# Fitting a minibinder to shikimate kinase

How does a small helical protein hold on to a surface where charge and grease lie side by side? That was the problem posed by this site on an actinomycete shikimate kinase, where arginines and a lysine stood among nonpolar side chains and glycine-rich loops. The structures and binding effects here all came from computation, not experiment.

The target: MAPKAVLVGLPGAGKSTIGRRLSKALGVSLLDTDAAIEKQTGRSIADIFAIDGEEEFRRIEEGVVRAALVEHDGVVSLGGGAVTSPGVCAALAGHIVIYLEINAEEAMRRACGSTVRPLLAGPDRAEKFQDLMARRVPLYRRVATIRVDTNCHNLGAVVRYIMARLQAQLATPVSGGDRKSSEAERSGAPLRKSSEVVK

The starting binder, of 83 residues: MDFSKNMSPEDKKFASDLQMAVMILSADYDAGVLKPNSSPEERERYIKLIEMKKLYEELEDKGDDYDPETVEEGKELFKYFEQ

Modelled complex:
Amino acid sequence: MAPKAVLVGLPGAGKSTIGRRLSKALGVSLLDTDAAIEKQTGRSIADIFAIDGEEEFRRIEEGVVRAALVEHDGVVSLGGGAVTSPGVCAALAGHIVIYLEINAEEAMRRACGSTVRPLLAGPDRAEKFQDLMARRVPLYRRVATIRVDTNCHNLGAVVRYIMARLQAQLATPVSGGDRKSSEAERSGAPLRKSSEVVK
Amino acid sequence: MDFSKNMSPEDKKFASDLQMAVMILSADYDAGVLKPNSSPEERERYIKLIEMKKLYEELEDKGDDYDPETVEEGKELFKYFEQ
Repeated sequence: MAPKAVLVGLPGAGKSTIGRRLSKALGVSLLDTDAAIEKQTGRSIADIFAIDGEEEFRRIEEGVVRAALVEHDGVVSLGGGAVTSPGVCAALAGHIVIYLEINAEEAMRRACGSTVRPLLAGPDRAEKFQDLMARRVPLYRRVATIRVDTNCHNLGAVVRYIMARLQAQLATPVSGGDRKSSEAERSGAPLRKSSEVVK
Repeated sequence: MDFSKNMSPEDKKFASDLQMAVMILSADYDAGVLKPNSSPEERERYIKLIEMKKLYEELEDKGDDYDPETVEEGKELFKYFEQ
């Protein structure tokens, strides 16, 4: 019943692309909570924000996120601001949460070398973006079980890394029938001891 | 009727710029720095930012199957923010 993975990160961190590729690789579906909010309410997110305000949007969003975490067993992608809600952060506890991290310096370098440079006009747009990162990064890090740098890497390599981490997680929990609990100890690499005696 | 399914270099560049614009402009509204319902003008600006975000996400989702009209819509929204 729990999702295989929950994706968090800023808009533009690759949640849509990586989410789609990861879901395809796992043979599961992607649930985008922003899309689920619009489907459930029959309203665009822009209209909810503009008419009802952010507080009401976050309340609706938390409900949708909580339902997704119970009902969806594929990949769940959260909106960029969902982690600003303490209830969402609490609900994520115990789930596999993948933070798709963008390097702030690299993002600024791309912006300065592109047609968006005029949007940085004035002395503080770059600083505002850095401030956004400074406010959001601790929240994403708090909920994340896996952090992945997506801005400077091949996306195929990112998906393969995530797949490998998920396979390790899915294989781990079932030392089940034994009363053996070694939470602090790694299971050692499986050292295959040949018991074959050759003469 | 035959348009290329591969995104042109210029459209790829613009899609990347649109992504960056969404991230940068979203900082204005994060943590309540600006509020979308503080005035009719700010509400309109916020609605247009959300529309631009949706267009960027559509371009990212479609990849080489993108609709070139989505790029043109993005350019119109971008002009609004350049003012």

Each step was compared with the parent, meaning the best design so far.

## K to H at position 13, Q to K at 19, M to L at 20

In the model, these substitutions left the binder worse at binding, with no reliable pose. All lay in its first helix. K13 had only grazed the target, but Q19 had hydrogen-bonded to the backbone of target G12, and M20 had rested on target A107, R110, A111 and V116. Replacing the amide or branching the flexible methionine could each have hurt.

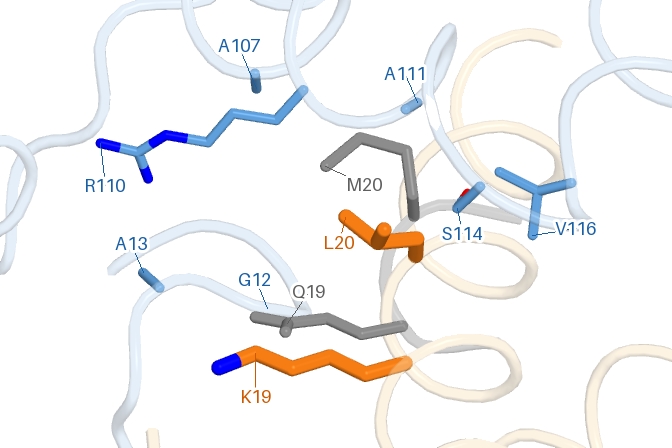
M to L at 20 and Q to K at 19 near target G12, R110 and V116, with old side chains gray, new ones orange and target residues blue. The close-ups each come from a single predicted structure, whose polar contacts are dashed; the text goes by what most predictions agree on, which may be fewer bonds.

## K to F at position 13, M to Q at 23

Predicted affinity fell with this pair, and the pose became uncertain. The binder's M23 had nestled against target P11, G12, I102 and F129. A polar amide plausibly suited that nonpolar patch poorly, although the phenylalanine may have contributed.

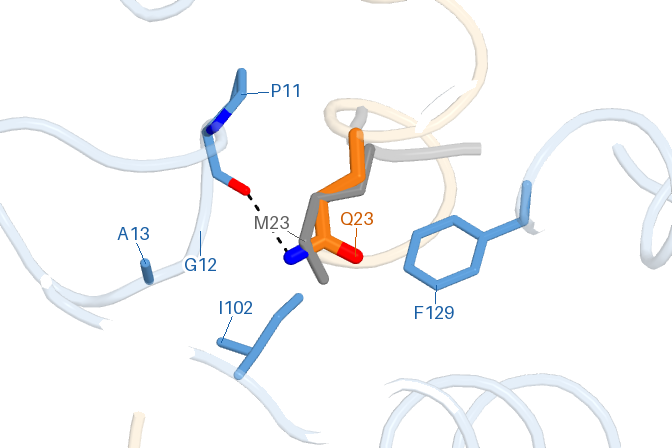
M to Q at 23 near target P11, I102 and F129.

## D to N at position 30

Against this substitution, the parent had the predicted advantage, and the variant could not be placed with confidence. The binder's D30 had touched target L132 and formed a salt bridge with R136. Asparagine kept the size but removed the charge, so this parent may have relied on that pairing.

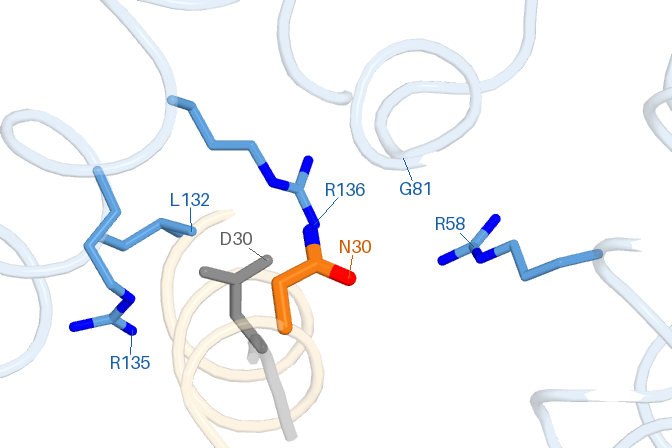
D to N at 30, laid onto the earlier design's pose, near target L132 and R136.

## I to Q at position 24, F to L at 81

This variant came out worse in the calculation, without a dependable pose. The binder's I24 had leaned on target L120 and R125, whereas F81, in the third helix, had only brushed target L119. Lost nonpolar packing at 24 seemed the likelier cause, but the substitutions were not separated.

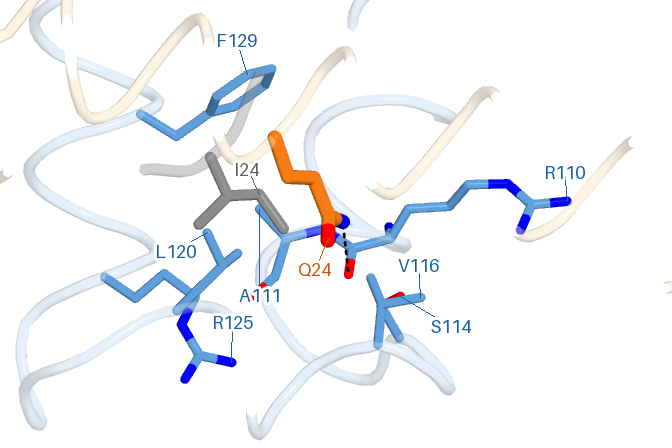
I to Q at 24 near target L120, R125 and F129.

## I to Y at position 24

For predicted binding, tyrosine was detrimental, and no trustworthy pose emerged. It offered plenty of carbon, but as a long, flat ring ending in a hydroxyl. I inferred that the space beside target L120 and R125 preferred a compact, nonpolar side chain.

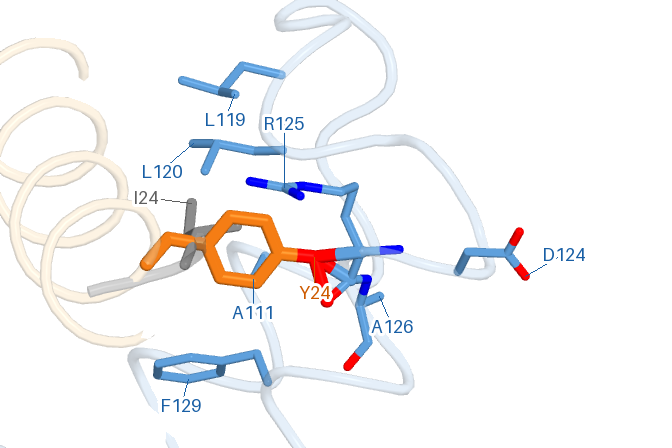
I to Y at 24 near target L119, L120 and R125.

## M to D at position 20

With aspartate here, the binder ended up binding worse in the model, its placement unresolved. Target R110 might have looked like a partner for an acid, but methionine's other neighbors had been A107, A111 and V116. A short, charged group probably could not cover that nonpolar surface.

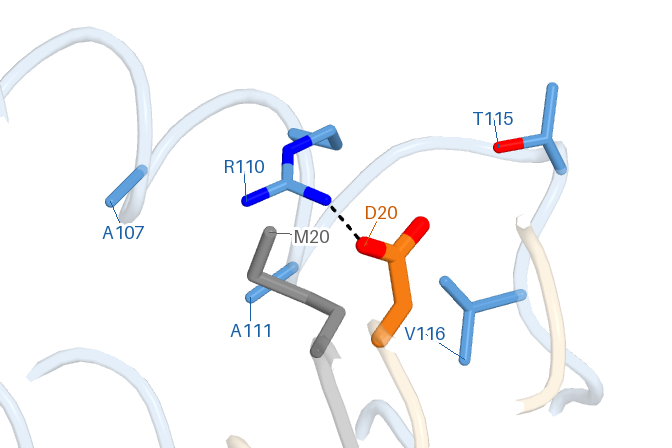
M to D at 20 near target A107, R110, A111 and V116.

## I to S at position 24, D to Q at 30

In the model, this pair appeared to weaken binding and left the pose in doubt. Serine gave up the bulk that had met target L120, while glutamine gave up the charge that had met target R136. Either loss might have been responsible.

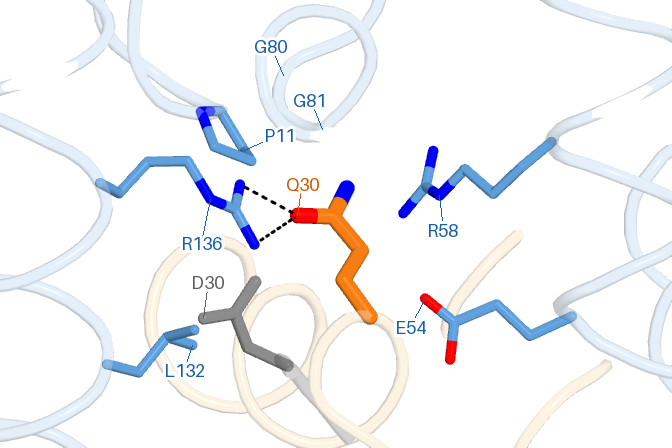
D to Q at 30 near target R58, L132 and R136.

## M to Q at position 20, E to A at 60

Computed affinity diminished, and no convincing arrangement was found. Glutamine roughly matched methionine's length but brought polarity to the patch around target A107 and A111. Alanine, in the binder's second helix, could not make E60's hydrogen bond to target T17. The blame could not be divided, and the starting design remained the parent.

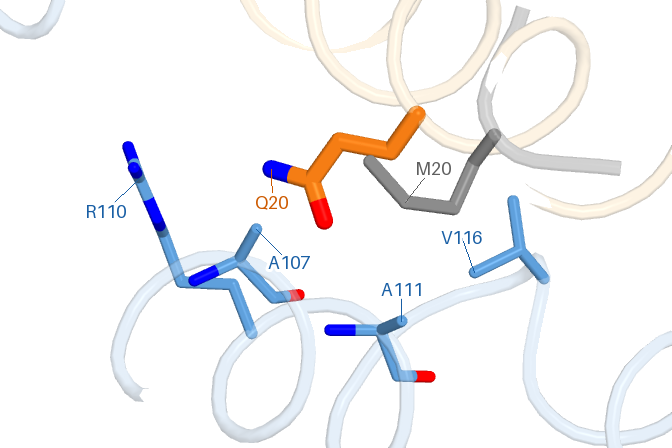
M to Q at 20 near target A107, R110, A111 and V116.

## D to F at position 28

Here the predicted advantage went to the variant, which became the parent. The binder's D28, in the first helix, had formed salt bridges with target R125 and K128. Phenylalanine packed against those same residues and target F129.

Why might a ring beat an acid? Arginine and lysine have long carbon stems that a ring can cover, while exposed salt bridges compete with water. Elsewhere, binder D30 left target L132 and gained a salt bridge with R58, and binder R45 no longer sat near the like charge of target R125.

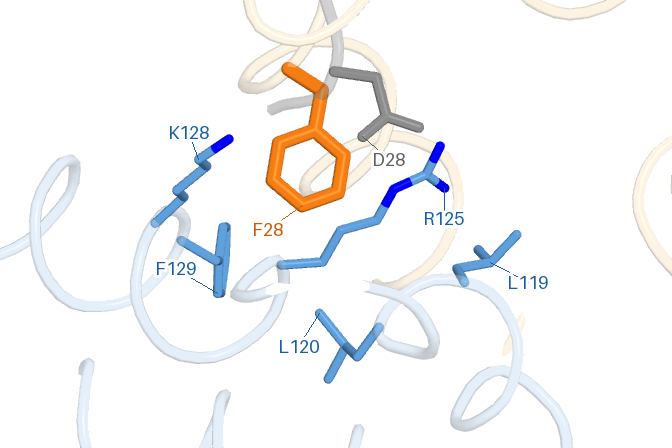
D to F at 28, with the old binder laid onto the new pose, near target R125, K128 and F129.

## F to N at position 28, Y to H at 46

The calculation put this variant below its parent. Binder N28 still touched target R125 but lost K128 and F129, while H46, in the second helix, scarcely reached target A46, where tyrosine had packed. The salt bridge from binder D30 to target R58 also vanished. Both smaller side chains covered less surface, which probably explained the decline.

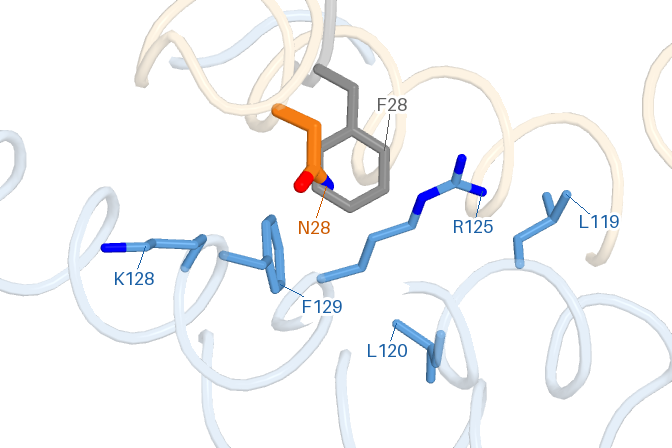
F to N at 28 near target R125, K128 and F129.

## A to L at position 27, A to S at 31

For predicted binding, this pair was greatly beneficial, and it was carried forward. In the parent, binder A27 had packed only on target F129. Leucine kept that contact and reached target L10, P11 and R136, spanning from a loop to a helix. Binder S31 settled against target L132, which alanine had merely grazed, and F28 gained L132 too. Filling spare room with leucine was an attractive explanation, but neither substitution was tested alone.

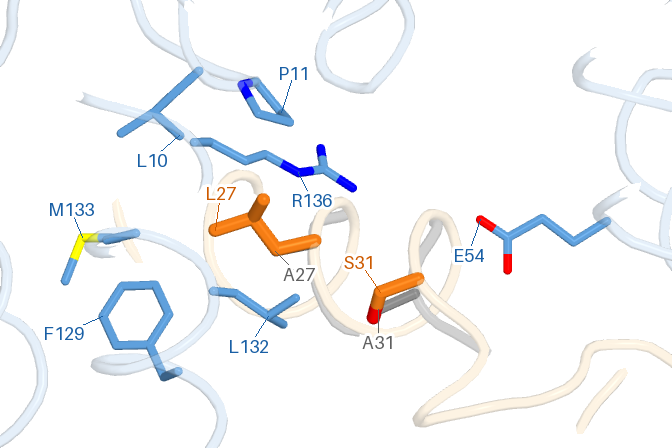
A to L at 27 and A to S at 31 near target L10, P11, F129, L132 and R136.

## D to N at position 2, D to Q at 30, F to I at 78

With these substitutions the binder ended up binding better in the model, giving a new parent. Near its N-terminus, N2 kept a backbone hydrogen bond with target H153 and packing on N154, and added packing on H153. Binder Q30 hydrogen-bonded to target R136, giving up salt bridges with R58 and R136 and a hydrogen bond to the G81 backbone. In the third helix, I78 barely reached target V116, whereas phenylalanine had packed on T115 and V116.

Binder D17 and M20 picked up contacts around target T115 and A111, but the contacts did not clearly explain the gain. Evidently position 30 could do without its charge in this setting.

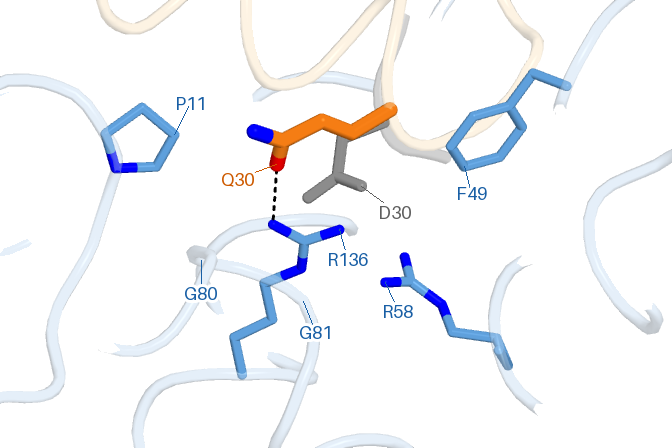
D to Q at 30 near target R58, G81 and R136.

## A to S at position 21

In the model, serine left the binder worse at binding. A21, in the first helix, had sat against target V116, whereas serine only skimmed V116 and L119. Binder D17 also lost its hydrogen bond to the backbone of target T115. A hydroxyl apparently suited this nonpolar spot less well than a plain methyl group.

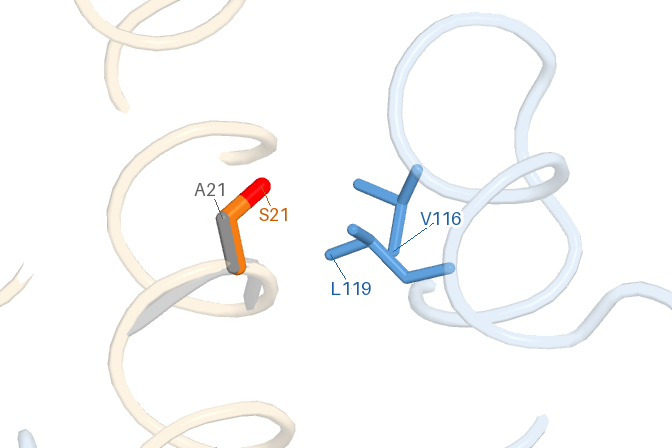
A to S at 21 near target V116 and L119.

## A to E at position 21

Predicted affinity dropped with glutamate. It packed on target L119 and even formed a salt bridge with R125, but it left V116, and binder D17 again lost its bond to the target T115 backbone. As with serine, polarity here seemed to unsettle the fit along that loop.

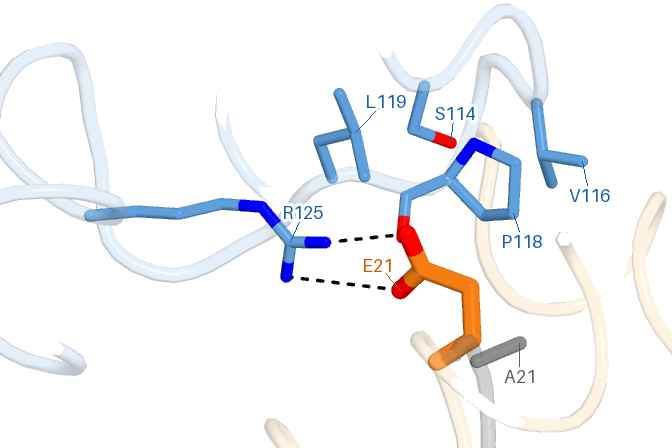
A to E at 21 near target V116, L119 and R125.

## L to F at position 25, F to L at 28, R to H at 43

The parent held the computed advantage over this variant. Binder F25 simply packed on target L119, as leucine had. L28 kept target R125 and F129 but missed K128 and L132, and H43 lost arginine's salt bridge with target D47. Binder D17 also lost its hydrogen bonds to target T115. Any of these losses might have mattered.

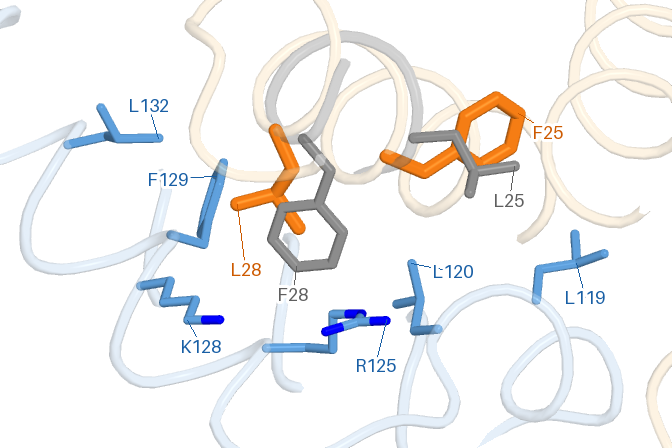
F to L at 28 and L to F at 25 near target L119, R125, K128, F129 and L132.

## K to S at position 13

This substitution came out about equivalent in predicted binding, so the parent stayed. The binder's lysine had only brushed target G113, S114 and T115, and serine made no lasting contact. The position appeared to contribute little.

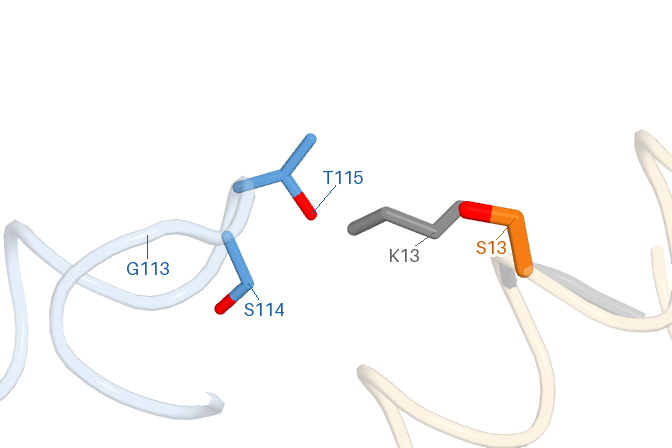
K to S at 13 near target G113, S114 and T115.

## What this target asked of a binder

The best design carried D to N at position 2, A to L at 27, D to F at 28, D to Q at 30, A to S at 31 and F to I at 78. It had a confidently modelled interface and was predicted to bind far better than the start.

Its sequence: MNFSKNMSPEDKKFASDLQMAVMILSLFYQSGVLKPNSSPEERERYIKLIEMKKLYEELEDKGDDYDPETVEEGKELIKYFEQ

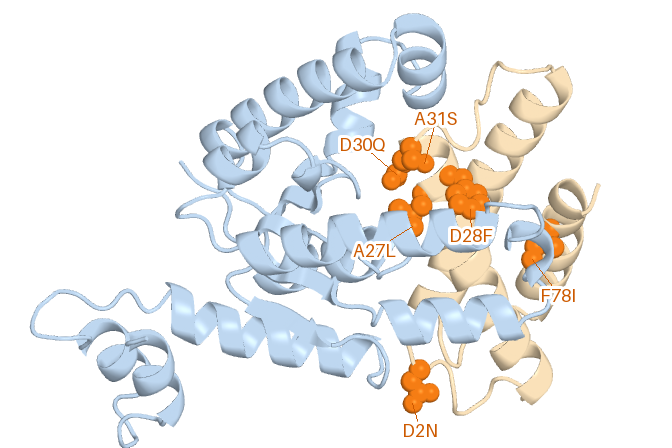
The final complex, with the target pale blue, the binder pale orange and side chains that differ from the start as orange spheres.

The predictions favored a nonpolar face on the binder's first helix: methionines at 20 and 23, a small alanine at 21, a compact isoleucine at 24, leucine at 27 alongside serine at 31, and an aromatic ring at 28. Target F129 lay at the center, touched by binder positions 23, 24, 27 and 28.

Polar contacts framed that face, with binder S16 and Q19 bonding to target R110, D17 to T115, Q30 to R136, R43 to D47 and E60 to T17. Most of these were never tested alone.

The predictions disfavored polar replacements at 20, 21, 23 and 24, tyrosine at 24, and shrinking the ring at 28, though several of those lessons rested on combined substitutions. Above all, a positive residue on this target did not necessarily call for an acid: beside R125 and K128, the model preferred a ring.